The target is a TfoX/Sxy family protein from Pseudomonadota, possibly a single domain of it.

Target sequence: MANSLAGEVAYTLRGLGDVEVRRFFAGSSLRLGGVQFAFVMKGVLYLRVNDLTRGKFEDAGCKPFSYAGGDRKMTVASYYEAPADVMEDPSMLRRWVRDAHRAAIQAKSAGRRGWQRRAKRT

Starting nanobody, numbered sequentially along the chain: QVQLQESGGGLVQAGGSLRLSCAASGNILSVKPMGWYRQAPGKERELVASITSDGVTNYADSVKGRFTISRDNAKNTVYLQMNSLKPEDTAVYYCAAATRGLTARAARKPRLWQYWGQGTQVTVSS

In silico complex, binder last:
Amino acid sequence: MANSLAGEVAYTLRGLGDVEVRRFFAGSSLRLGGVQFAFVMKGVLYLRVNDLTRGKFEDAGCKPFSYAGGDRKMTVASYYEAPADVMEDPSMLRRWVRDAHRAAIQAKSAGRRGWQRRAKRT
Amino acid sequence: QVQLQESGGGLVQAGGSLRLSCAASGNILSVKPMGWYRQAPGKERELVASITSDGVTNYADSVKGRFTISRDNAKNTVYLQMNSLKPEDTAVYYCAAATRGLTARAARKPRLWQYWGQGTQVTVSS
């Protein structure tokens, strides 16, 4: 059986559009409109955050994704575990996913604007 | 598994103070928020206070300004300092721990807490 948490989340979110589940290292990524907004790793859903949304995750005691990189702990500050009540309430999950998708789109757009500003000045 | 052991309950006169302690043992790296619930006879169990591993606190309105939750991560222990105690605070106090982050609203839902102590009696006399 494939990763059932990612599939369950994608099904709950089907009203937002076509949510794709793809392999992502040892877990699954979730994409909407080709933009990754989340992933599942070791049975935990992680959502994309930005500076506007990180606080609500931290207030819930949620942690960013981390892994061992050699002899150091590597932290991925752009993805935080979803709180337990978000996972139980489809309306909350949908709202938190909309924020995550917006954060992911914003990060992609900021990268393009940075390149455009440098090129324009040259 | 995580085991939680409360201590510090007892009998106290109104206006007095007590400090409850809850020591966690076992798979303590899986523990995230910890908190205190209480249950008076004939009443539902209610959240008193919660605290995340980073020190973010949440209090029931009935105890704000009187009770203080704190956490010593090195000792895997959470404390509840209870000042200005009232007869209405009489209850069995339970320590609880969860393995996931909880919003303030979720912390009020007993079913989202995975581990519970056996409880300690607090009795506040007039």

The structures and binding effects described here, however plausible, are computed predictions and were not measured.

The first round made the substitutions R100I+L102A in the binder's CDR3. R100 had hydrogen-bonded to the backbone of target A82 and rested on A84, while L102 shared a main-chain hydrogen bond with target A60. When introduced into this binder, the pair was predicted to impair binding severely. No reliable pose emerged, and either substitution, or both, could have been responsible.

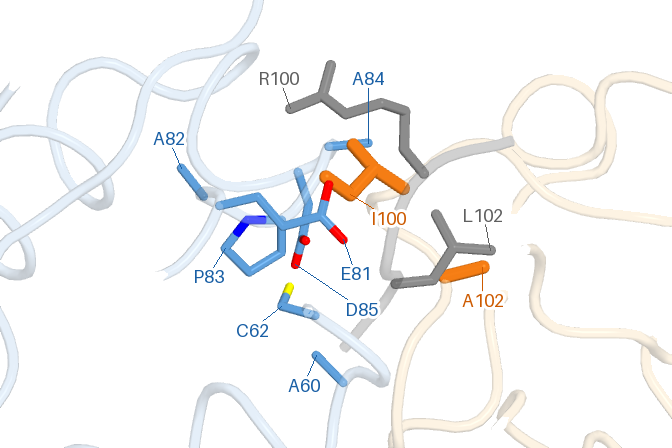
R100I+L102A is laid onto the earlier pose near target A60, A82 and A84, with old side chains gray, new ones orange and target residues blue. These views use one predicted model apiece and draw its polar contacts as dashes; the discussion ignores those that don't recur across predictions.

Round two tried G101T+R105Y, also in CDR3. G101 had made a main-chain hydrogen bond with target A84, and R105 had no lasting contact. The variant was expected to bind more weakly than the parent sequence, the best design so far. The binder shifted, bringing T101 onto target P90 and Y105 onto M87 and E88. The hydrogen bonds to target A84, A60 and K63 all disappeared, and the new packing was apparently poor compensation.

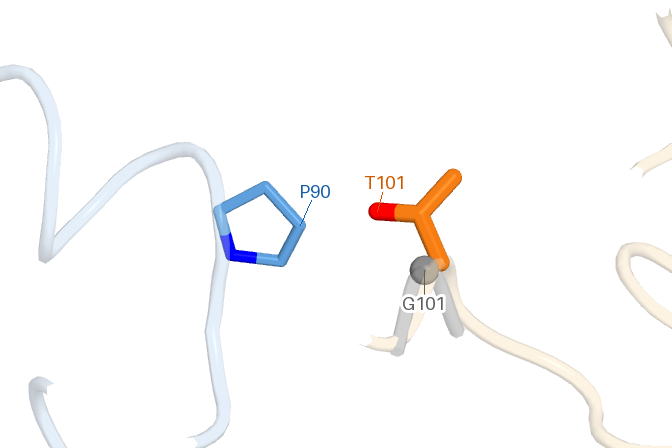
G101T is shown beside target P90, with the old binder laid onto the new pose.

Round three introduced T99V at a CDR3 position with no persistent target contact. The modelled binder engaged the target about as before. Valine also stayed clear of the interface, so trading a hydroxyl for a methyl probably mattered little. The parent kept its threonine.

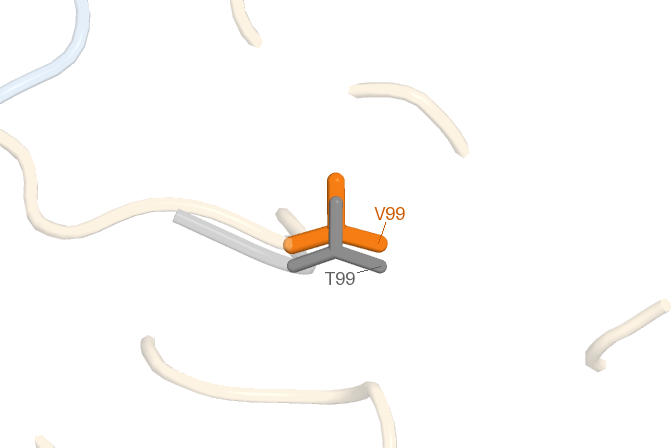
T99V is shown with no target residue close enough to draw.

In round four, R100N replaced the arginine that reached target A82 and A84. This hurt predicted binding. Asparagine lost the hydrogen bond and only grazed A84, suggesting that a short polar side chain covers that alanine poorly.

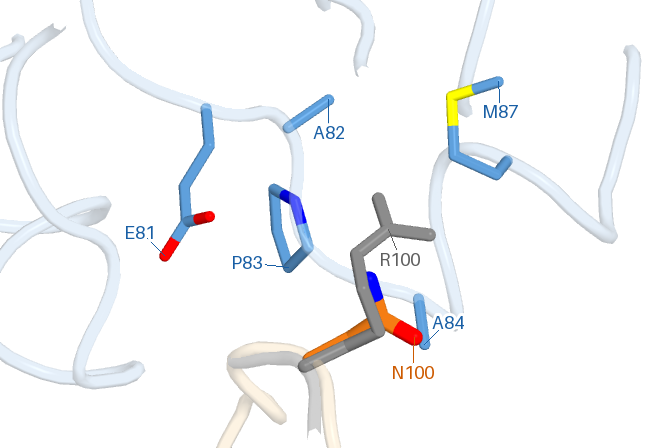
R100N is shown near target A82, P83 and A84.

Round five combined T52K+A106S. T52, in CDR2, had lain against target G61, and A106, in CDR3, against target D85. Together the substitutions were predicted to impair binding greatly. The complex had no dependable pose. A long lysine may fit badly where the binder approaches a glycine, but its effect could not be separated from the serine's.

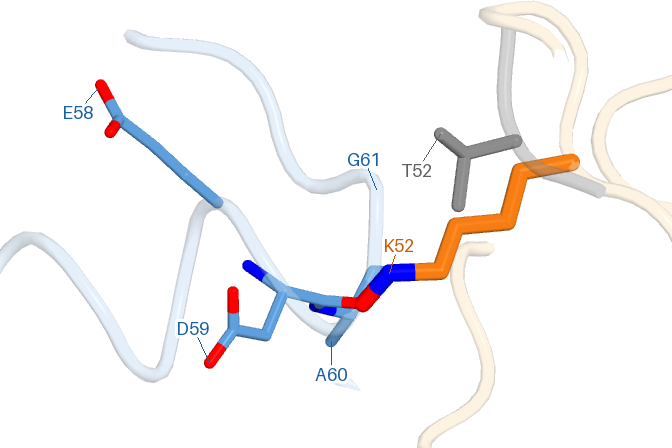
T52K is shown near target D59, A60 and G61.

Round six tested T103R+A106K. The CDR3 residue T103 had packed against target P83 and D85 and hydrogen-bonded to the latter, which A106 also touched. Weaker binding than the parent's was expected. R103 formed a salt bridge and a backbone hydrogen bond with D85 and spread across target P83, V86, M92 and W96, while binder L102 and L112 gained packing. However, K106 scarcely reached D85, and binder S53 lost its hydrogen bond to target K63. Two long side chains may have strained the fit despite their complementary charge.

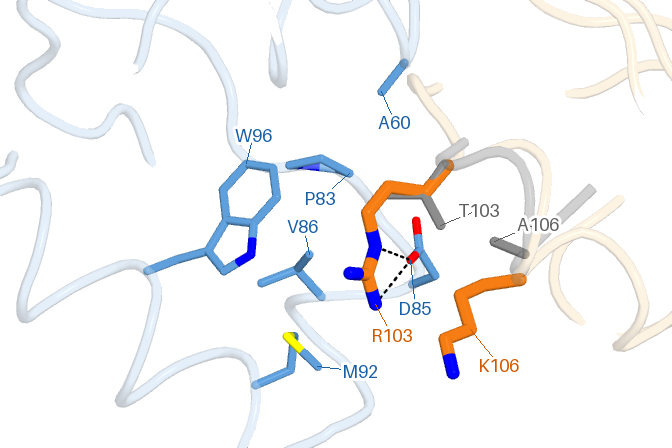
T103R+A106K is shown near target P83, D85, M92 and W96.

Round seven paired K32R+T99V. K32, in CDR1, had formed a salt bridge with target E81, while T99 lay off the interface. In the prediction, the binder now bound more readily. R32 kept the salt bridge and also packed against target K63, and V99 still made no stable contact. Since T99V alone had been neutral, the gain probably came from arginine's longer reach and broad guanidinium group. Both substitutions entered the parent sequence.

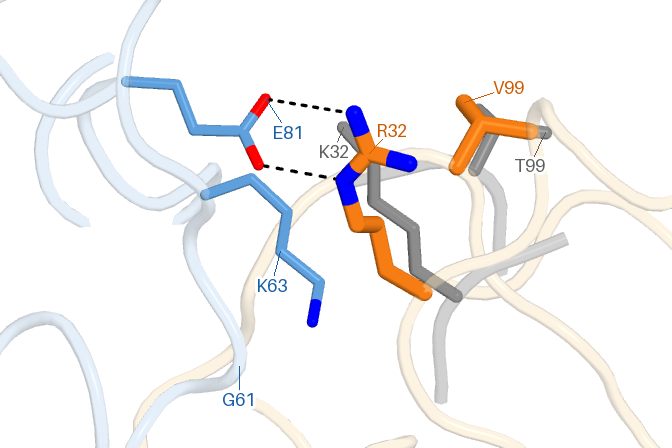
K32R+T99V is shown with target G61, K63 and E81.

Round eight evaluated V56Y+G101W. V56, in CDR2, had rested on target D59, and G101 supplied the main-chain bond to target A84. The combination hurt predicted binding badly. No credible pose was found. Aromatic rings may be too bulky for such close approaches, though neither was tested alone.

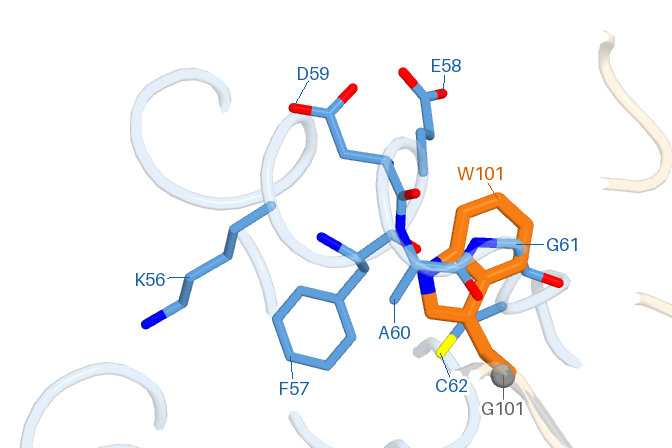
G101W is laid onto the earlier pose near target E58, D59, A60 and G61.

Round nine made D54S in CDR2, where aspartate had formed a salt bridge with target K63. The substitution had essentially no predicted effect on binding. Serine gave up the bridge and merely brushed target E58, so that ion pair seemed to contribute little on balance. The parent retained D54.

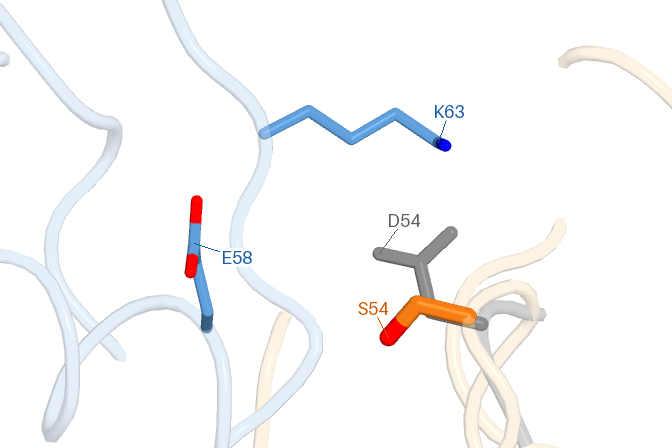
D54S is shown with target E58 and K63.

Round ten replaced the same partner of target K63 through D54F. This variant was expected to bind more weakly than the parent sequence. The ring settled on target E58 and G61, binder S53 lost its bond to K63, and binder R32 sat close to that lysine's like charge. Because serine had been tolerated, the likelier problem was a bulky ring disturbing its polar neighbours.

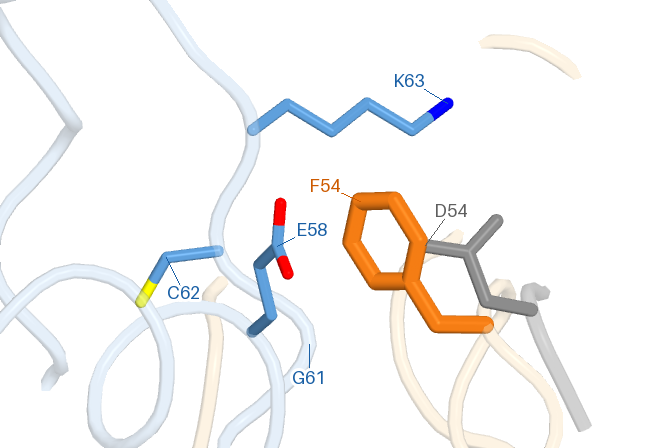
D54F is shown with target E58, G61 and K63.

Round eleven tried R32K+A106V. R32 had contacted target E81 and K63, and A106 had touched target D85. The modelled binder now bound far less readily. Lysine kept only the E81 salt bridge, and valine made no lasting contact. Undoing the arginine presumably cost something, but the size of the drop suggested that a branched side chain at 106 was also unwelcome.

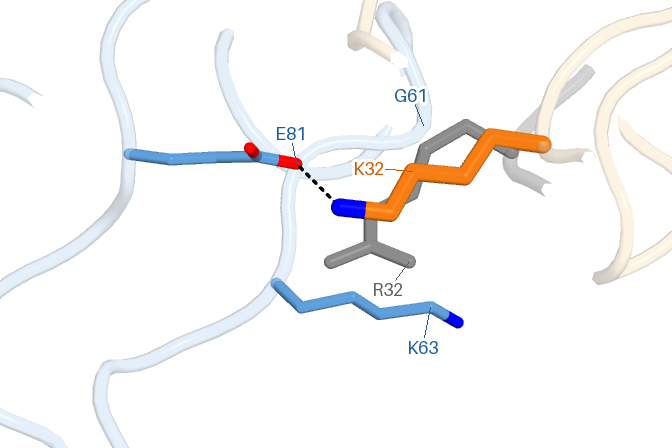
R32K is shown with target G61, K63 and E81.

Round twelve evaluated L102A alone, at the residue whose backbone bonded to target A60. It hurt predicted binding severely, leaving no reliable pose. Alanine could make the same main-chain bond, so the contacts did not explain the loss. Leucine may support the shape of CDR3, and its removal could have sufficed to cause the first round's result.

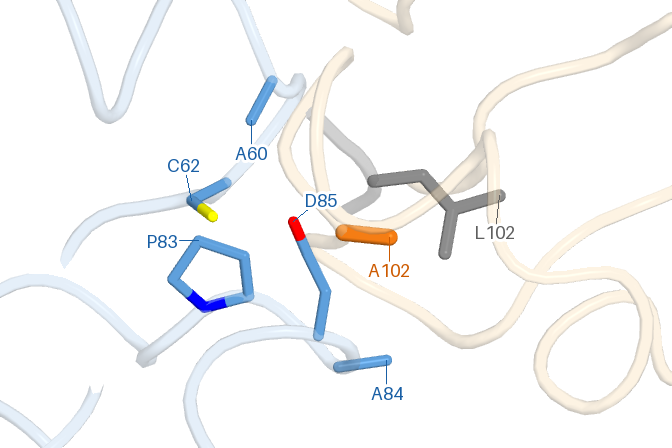
L102A is laid onto the earlier pose near target A60, C62 and P83.

Round thirteen introduced P33I at a CDR1 position without a steady target contact. The substitution was predicted to improve binding. Isoleucine did not engage the target either, so any explanation must be indirect; perhaps releasing proline's backbone constraint helped position the neighbouring R32. I33 was carried forward.

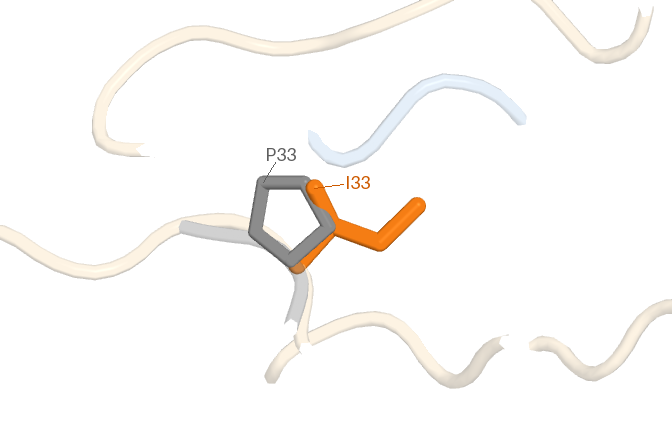
P33I is shown with no target residue within drawing range.

In round fourteen, A106G removed the methyl group that lay against target D85. Stronger binding than the parent's was expected. G106 made a backbone hydrogen bond to D85, and binder L112 now packed against the same aspartate. Glycine probably let the loop draw closer, consistent with the losses in every variant carrying a larger residue here, although those all had a second substitution. G106 joined the parent sequence.

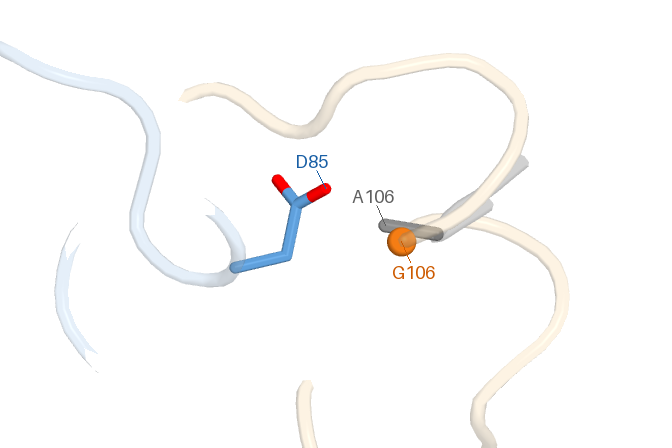
A106G is shown with target D85.

Round fifteen combined G101S+T103S. G101 still bonded to target A84, while T103 by then packed against target P83, D85 and W96 and hydrogen-bonded to D85 through both backbone and side chain. The binder was now predicted to bind less readily. The serines preserved those hydrogen bonds, and S101 added one to the A84 backbone, but S103 packed only on W96. Binder R32 exchanged its packing for a bond to the target G61 backbone, and binder V56 and N58 gained contacts, while R111 lost its salt bridge to target E88. Either substitution could have prompted this rearrangement.

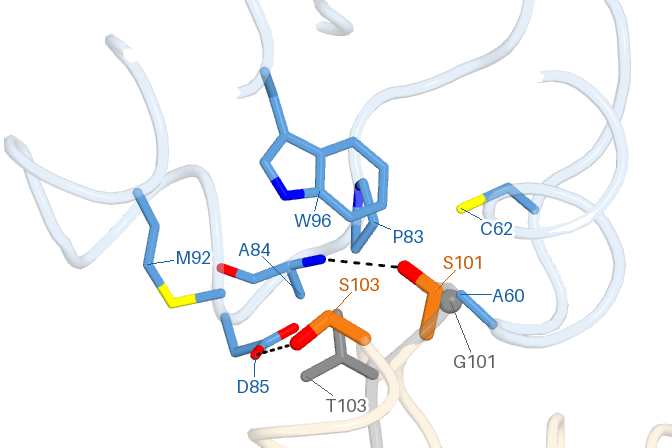
G101S+T103S is shown near target P83, A84, D85 and W96.

Round sixteen evaluated R100V, at a point when the arginine's only contact was packing on target A84. This neither helped nor hurt predicted binding appreciably. Valine kept that packing, which asparagine had largely lost, suggesting that nonpolar contact mattered more here than charge. The parent kept R100.

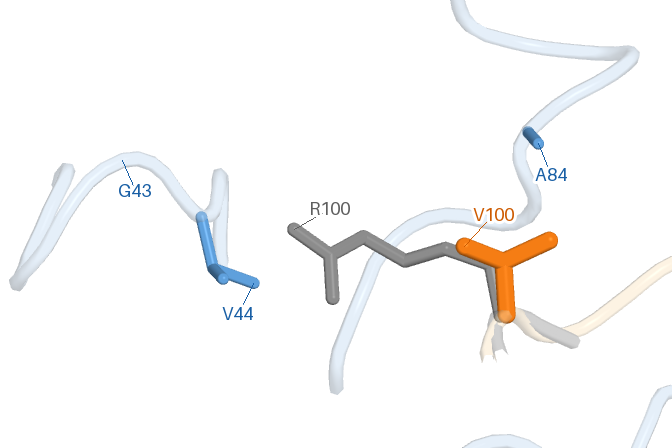
R100V is shown with target G43, V44 and A84.

The best design overall carried K32R+P33I+T99V+A106G. It had a confidently modelled interface and was predicted to bind far better than the starting nanobody.

Final sequence: QVQLQESGGGLVQAGGSLRLSCAASGNILSVRIMGWYRQAPGKERELVASITSDGVTNYADSVKGRFTISRDNAKNTVYLQMNSLKPEDTAVYYCAAAVRGLTARGARKPRLWQYWGQGTQVTVSS

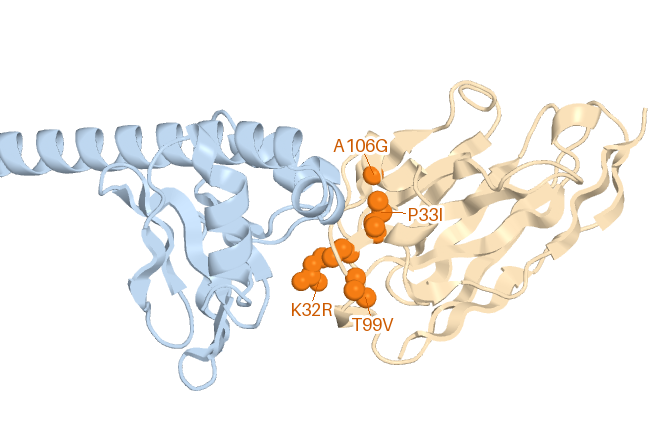
The final complex is shown with the target pale blue, the binder pale orange and the side chains that differ from the start as orange spheres.

The predictions favor a binder whose CDR3 backbone lies close against this target, hydrogen-bonding to A60 and to the helical residues A84 and D85. That fit was best served by glycine at binder positions 101 and 106, leucine at 102, and threonine at 103, which bonds to target D85 while covering P83 and W96. Binder position 100 appears to need enough hydrocarbon to pack on target A84, whether from arginine or valine. Binder R111 and L112 complete the patch at target E88 and D85.

In CDR1, the predictions favor arginine at 32, pairing with target E81 and lying along G61 and K63, and isoleucine over proline at 33. In CDR2 they favor keeping the compact T52 and V56 against target G61 and D59, the S53 hydrogen bond to target K63, and a small polar residue at 54. The clearest things to avoid are alanine at 102, asparagine at 100 and phenylalanine at 54. Enlarging 52, 56, 101, 103 or 106 also looks risky, though that evidence came only from paired substitutions. Extra contacts did not raise predicted binding when they came at the expense of the bond to target K63 or the salt bridge to E88.